Mutations in a nanobody designed against a DUF3303 domain-containing protein

The target is a DUF3303 domain-containing protein from a Thermoprotei archaeon.

Target sequence: MLFVSIFRYPPENRDKLVERFRSYRRPEGVKVLGRYTLLGRHTIITIFDVEDVNALKKIVHHFSDLGTYEIYPAVPTEEAYEKIW

Starting nanobody, numbered sequentially rather than by an antibody scheme: QVQLVESGGGLVQAGGSLRLSCAASERIVDDYTMGWFRQAPGKEREFVAAIGPITGSTDYADSVKGRFTISRDNNKNTISLQMNSLKPEDTAVYYCAASDFVPDLRKAEYWSHWGQGTQVTVSS

Every structure and binding outcome here is computed, and none has been measured.

1. Incorporating I28M and F101L into the binder is predicted to leave affinity about the same. In CDR1, I28 only grazes target K31, and methionine finds no lasting partner. In CDR3, F101 rests against target F21, while leucine also reaches Y24 and R35. Nearby, binder D100 gains a hydrogen bond to target Y24, and binder P103 meets F21. These additions bring no net benefit, and the starting design remains the incumbent, the best design so far.

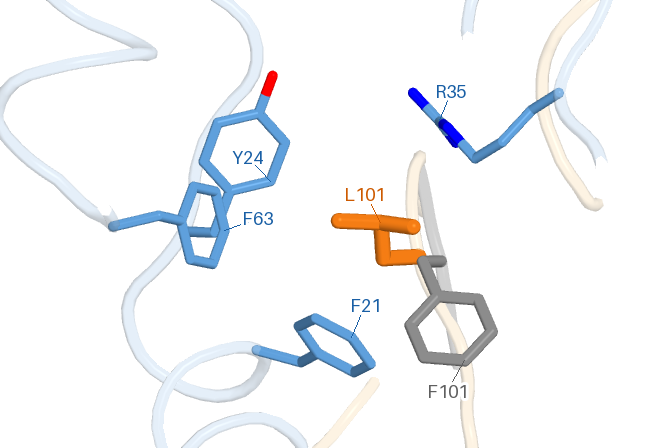
Binder mutation F101L beside target F21, Y24, R35 and F63, with the old side chain gray, the new one orange and target residues blue. Throughout, dashed lines are the polar contacts of just the one model drawn; the text goes by what most predictions agree on, which may be fewer bonds.

2. The I54G variant probably binds the target less well. I54, in CDR2, lies against G34 on a target strand, and without its side chain the binder has no reliable modelled placement. Because a target glycine leaves the strand backbone exposed, the binder may need to supply the bulk that covers it. The mutation is discarded.

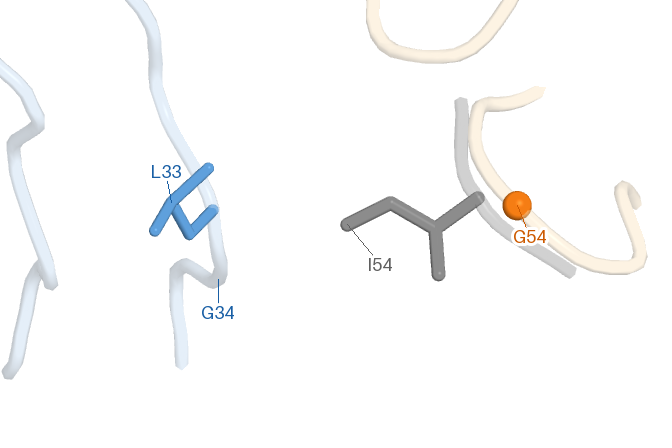
I54G, overlaid on the earlier design's pose, with target L33 and G34.

3. With D100E on the binder, predicted affinity falls far below the incumbent's. D100, in CDR3, forms salt bridges with target R26 and R35, lies against Y24 and R26, and hydrogen bonds to R35 through its backbone. Glutamate keeps the charge but adds a methylene, and the complex can no longer be placed with confidence. The spacing of the arginines may suit only the shorter acid, so D100 stays.

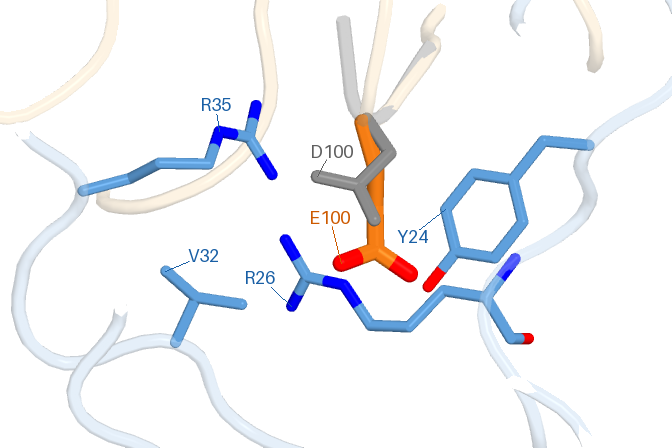
D100E, overlaid on the earlier design's pose, with target Y24, R26, V32 and R35.

4. Predicted binding with D31L worsens sharply. Binder D31, in CDR1, pairs with the positive charges of target R26 and K31 and rests against the lysine. It also hydrogen bonds to the backbone of target V32 and, through its own backbone, to R26. Leucine is similar in shape but offers neither charge nor side-chain hydrogen bonding, which probably explains why no dependable pose emerges. D31 is retained.

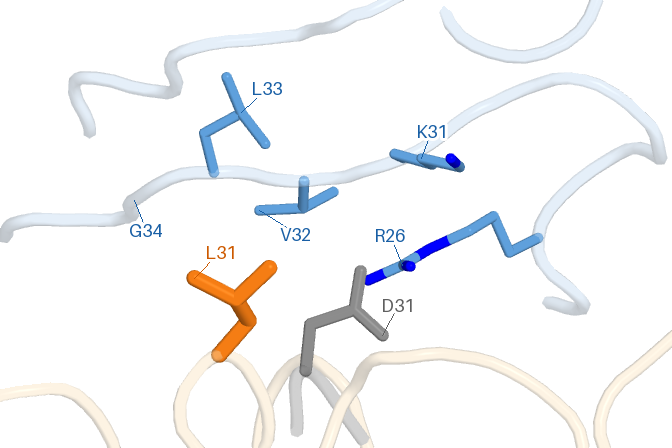
D31L with target R26, K31, V32, L33 and G34.

5. Incorporating S99R and D100E is expected to reduce affinity greatly. Binder S99, in CDR3, has no persistent target contact, while D100 bridges target R26 and R35, and the double mutant has no well-defined placement. An extra arginine could be unwelcome near this basic surface, but D100E alone already causes a large predicted loss, so the effect of S99R cannot be judged. Neither is kept.

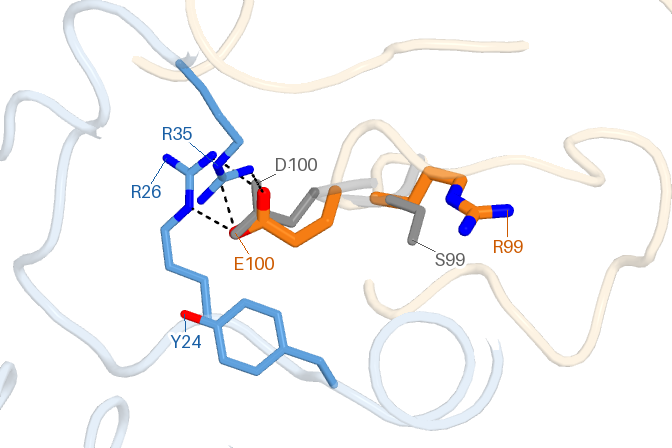
S99R and D100E with target Y24, R26 and R35.

6. The D31E variant is likely to bind the target more weakly. Glutamate preserves the salt bridge to target R26 but loses the one to K31, along with the hydrogen bonds of D31. The disruption spreads along CDR1, as binder R27 loses its backbone hydrogen bond to target K31 and binder D30 loses its salt bridge to the same lysine. The longer acid seems to displace the loop, suggesting that reach matters as well as charge. The incumbent stands.

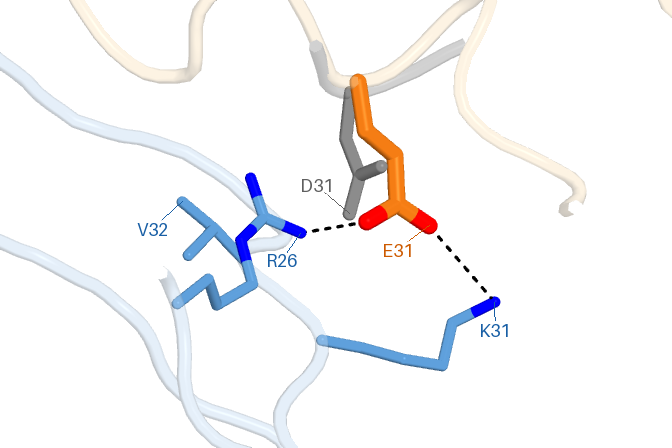
D31E with target R26, K31 and V32.

7. With I54F on the binder, predicted affinity rises above the incumbent's. Isoleucine meets only target G34, whereas phenylalanine extends across V32, L33 and G34. A flat ring is well suited to lying over a strand where glycine leaves room. The predicted order of glycine, isoleucine and phenylalanine suggests that broader nonpolar coverage helps here, and this variant becomes the incumbent.

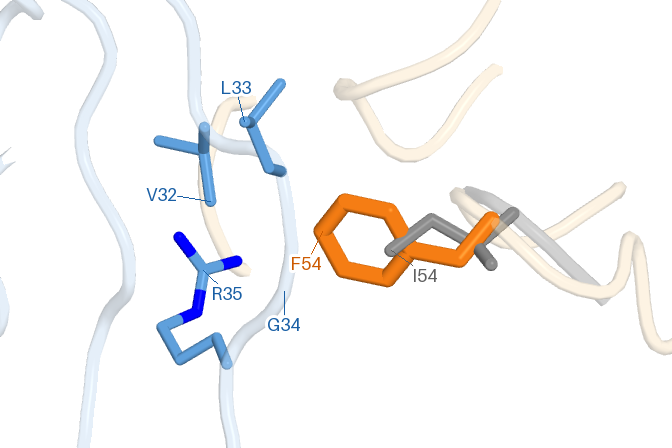
I54F with target V32, L33, G34 and R35.

8. Predicted binding with Y32M and S112N improves. In CDR1, methionine takes over the tyrosine's contact with target R26. In CDR3, S112 simply rests against target R25, whereas asparagine lies against R22 and R25 and hydrogen bonds to the backbone of F21 and Y24. An amide can satisfy backbone groups exposed where the target helix gives way to a loop. That is a plausible source of the gain, although the contributions of the mutations cannot be separated. Both join F54 in the new incumbent.

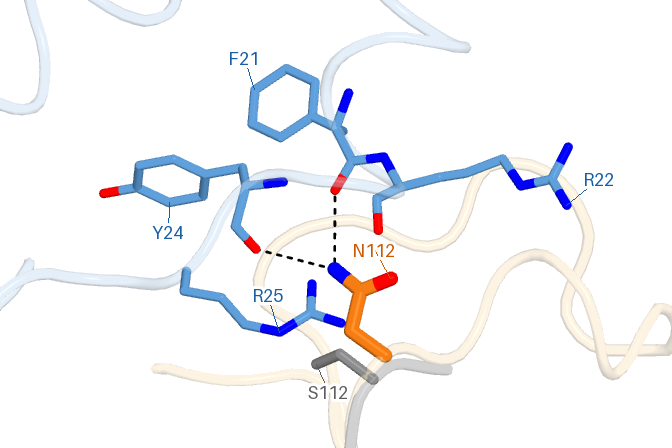
S112N with target F21, R22, Y24 and R25.

9. Incorporating D100G is predicted to weaken binding severely. Glycine removes the carboxylate that engages target R26 and R35 and the side chain that meets Y24, and it may also loosen CDR3. No trustworthy pose remains. Since both lengthening and removing the side chain are costly, the site appears to need aspartate's charge at aspartate's reach, and D100 is kept.

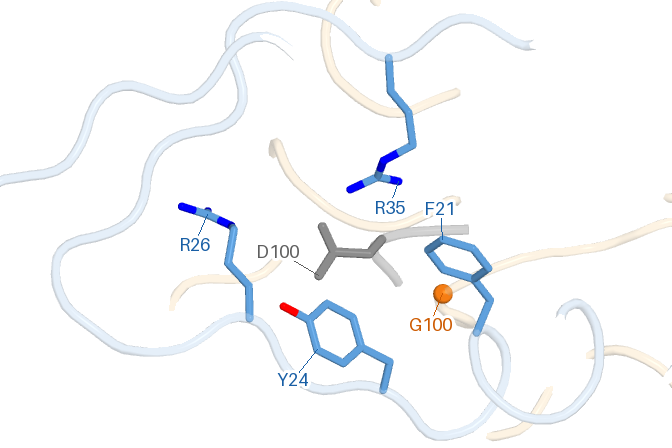
D100G with target F21, Y24, R26 and R35.

10. The variant carrying D31E and F101Y probably binds the target far less well. Here E31 keeps the hydrogen bonds and the salt bridge to target R26, but loses the salt bridge to K31 and close contact with V32. Binder R27 and D30 again release target K31. Meanwhile F101, which in the incumbent touches target V18 and F21, retains only F21 as tyrosine. The hydroxyl may suit this nonpolar patch poorly, but D31E is already unfavorable alone, so the cost of F101Y is uncertain. Both are dropped.

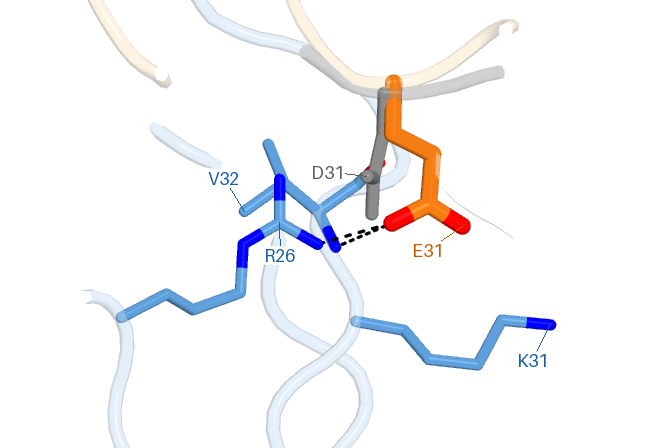
D31E with target R26, K31 and V32.

11. With G52R and H113Q on the binder, predicted affinity roughly matches the incumbent's. Position 52, in CDR2, has no regular target partner as either glycine or arginine. In CDR3, glutamine settles against target R25, which histidine only brushes. Binder N112 adds hydrogen bonds to the backbone of target R22 and from its own backbone to R25. As in step 1, extra contacts bring no evident advantage, and the incumbent is unchanged.

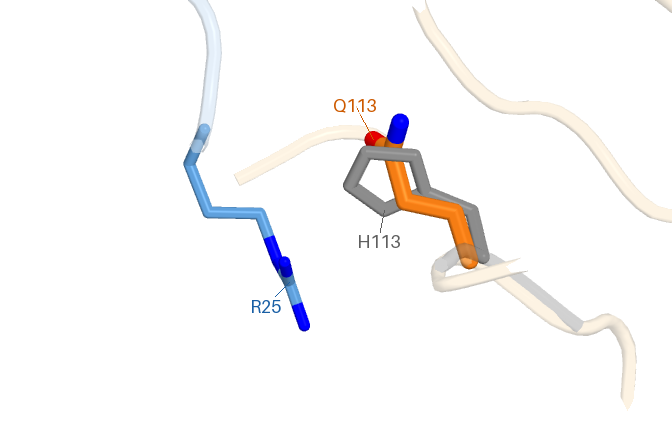
H113Q with target R25.

12. Binding with T33S is predicted to hold. Neither threonine nor serine at this CDR1 position engages the target consistently, so removing a methyl group plausibly matters little. With no advantage to the change, T33 stays.

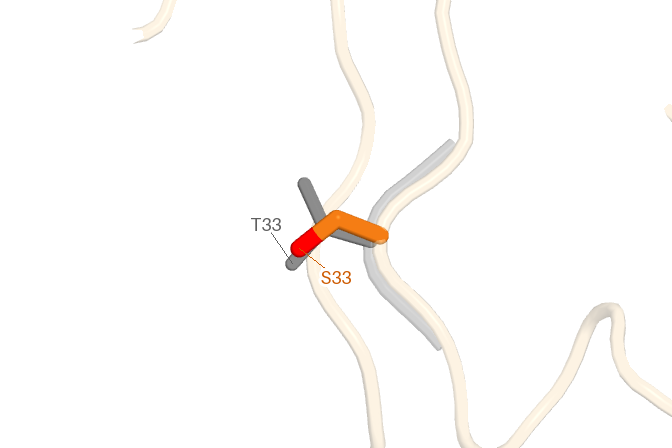
T33S, with no target residue near enough to be drawn.

13. Incorporating M32L is expected to lower affinity substantially. Leucine lies against target R26 just as methionine does, so the contacts do not explain the loss. Its branching might fit poorly beside an arginine that also serves binder D31 and D100, but this is conjecture. M32 is retained.

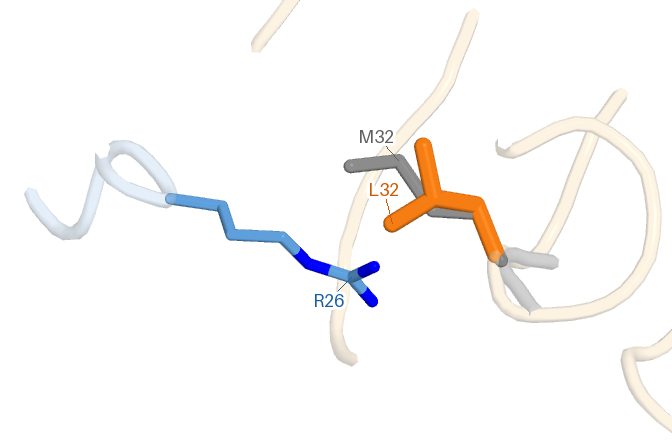
M32L with target R26.

14. The variant carrying F54Q and N112T probably binds the target more weakly. Glutamine leaves the strand surface at target V32, L33 and G34 and touches Y36 instead. Threonine stays against target R22 and R25 and makes a backbone hydrogen bond to R25, but lacks asparagine's bonds to the backbone of F21 and Y24. Either the lost ring or the lost amide could be responsible, and neither mutation is adopted.

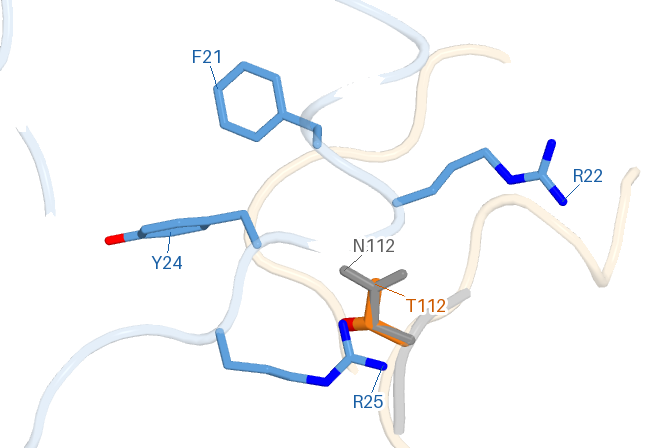
N112T with target F21, R22, Y24 and R25.

15. With F54I and D100E on the binder, predicted affinity drops far below the incumbent's. Restoring isoleucine shrinks the strand contact to target G34, undoing step 7. E100 still forms salt bridges with target R26 and R35, but it now lies against F21, Y24 and R35 and loses the backbone hydrogen bond to R35. Both substitutions are unfavorable in earlier single comparisons, so both may contribute, and intact salt bridges evidently do not suffice. The incumbent is kept.

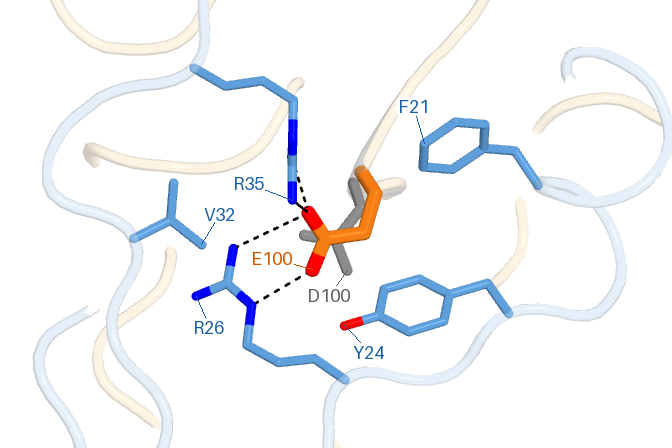
D100E with target F21, Y24, R26, V32 and R35.

16. Predicted binding with M32Q worsens greatly. Glutamine is close to methionine in length but makes only glancing contact with target R26, perhaps because a polar amide is a poor partner for the arginine's aliphatic stem. Polarity cannot be the whole account, since leucine also fares badly and the starting tyrosine supports a bound pose. A particular shape seems to be needed, and M32 stays.

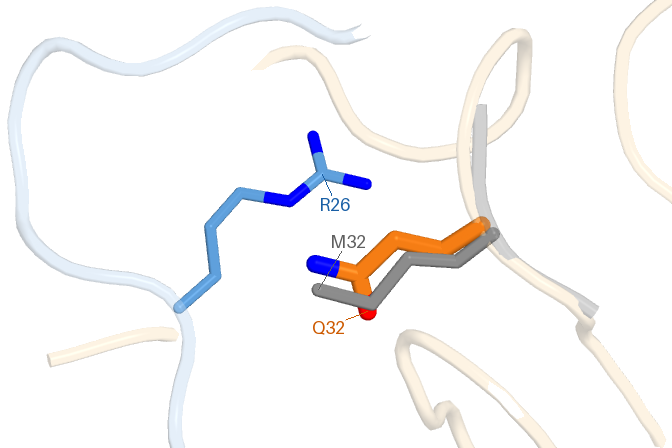
M32Q with target R26.

17. Incorporating D31V and F101W is predicted to reduce affinity drastically. Valine cannot reproduce the salt bridges of D31 to target R26 and K31, and tryptophan brings a larger ring to the patch at target V18 and F21. The pair yields no credible placement. By analogy with D31L, losing the aspartate may be enough, leaving the effect of tryptophan unresolved. Both are discarded.

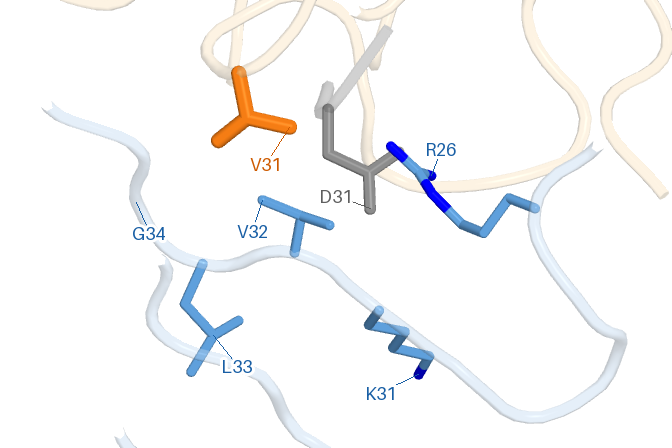
D31V with target R26, K31, V32, L33 and G34.

The best design overall is the incumbent from step 8, carrying Y32M, I54F and S112N. It is predicted to bind far better than the starting nanobody, although its modelled interface is only moderately certain.

Final sequence: QVQLVESGGGLVQAGGSLRLSCAASERIVDDMTMGWFRQAPGKEREFVAAIGPFTGSTDYADSVKGRFTISRDNNKNTISLQMNSLKPEDTAVYYCAASDFVPDLRKAEYWNHWGQGTQVTVSS

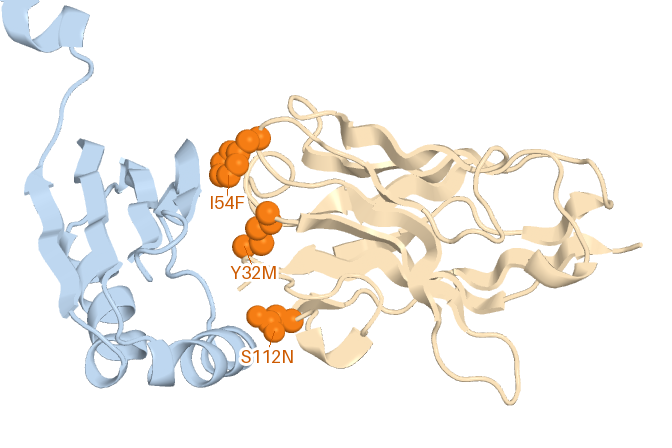
The whole final complex, with the target pale blue, the binder pale orange and side chains that differ from the start as orange spheres.

The predictions favor a binder that meets the target's basic surface with short, precisely placed acids. Binder D31 serves target R26 and K31, supported by D30 and the backbone of R27, while binder D100 bridges target R26 and R35. Around these anchors, they favor phenylalanine at binder position 54 over the target strand from V32 to G34, and methionine at 32 against target R26. Asparagine at 112 suits the backbone of target F21 and Y24, though its benefit is seen only together with M32. Binder F101 and P103 provide nonpolar cover for the helix at target V18 and F21, and binder E109 and Y110 flank target R22.

The predictions argue against lengthening or neutralizing the aspartates at binder positions 31 and 100, shrinking the side chain at 54, and placing leucine or glutamine at 32. The changes tried at 28, 33, 52 and 113 offer no evident gain. Binder E26 remains close to the like charge of target E28, a possible repulsion that no step tests.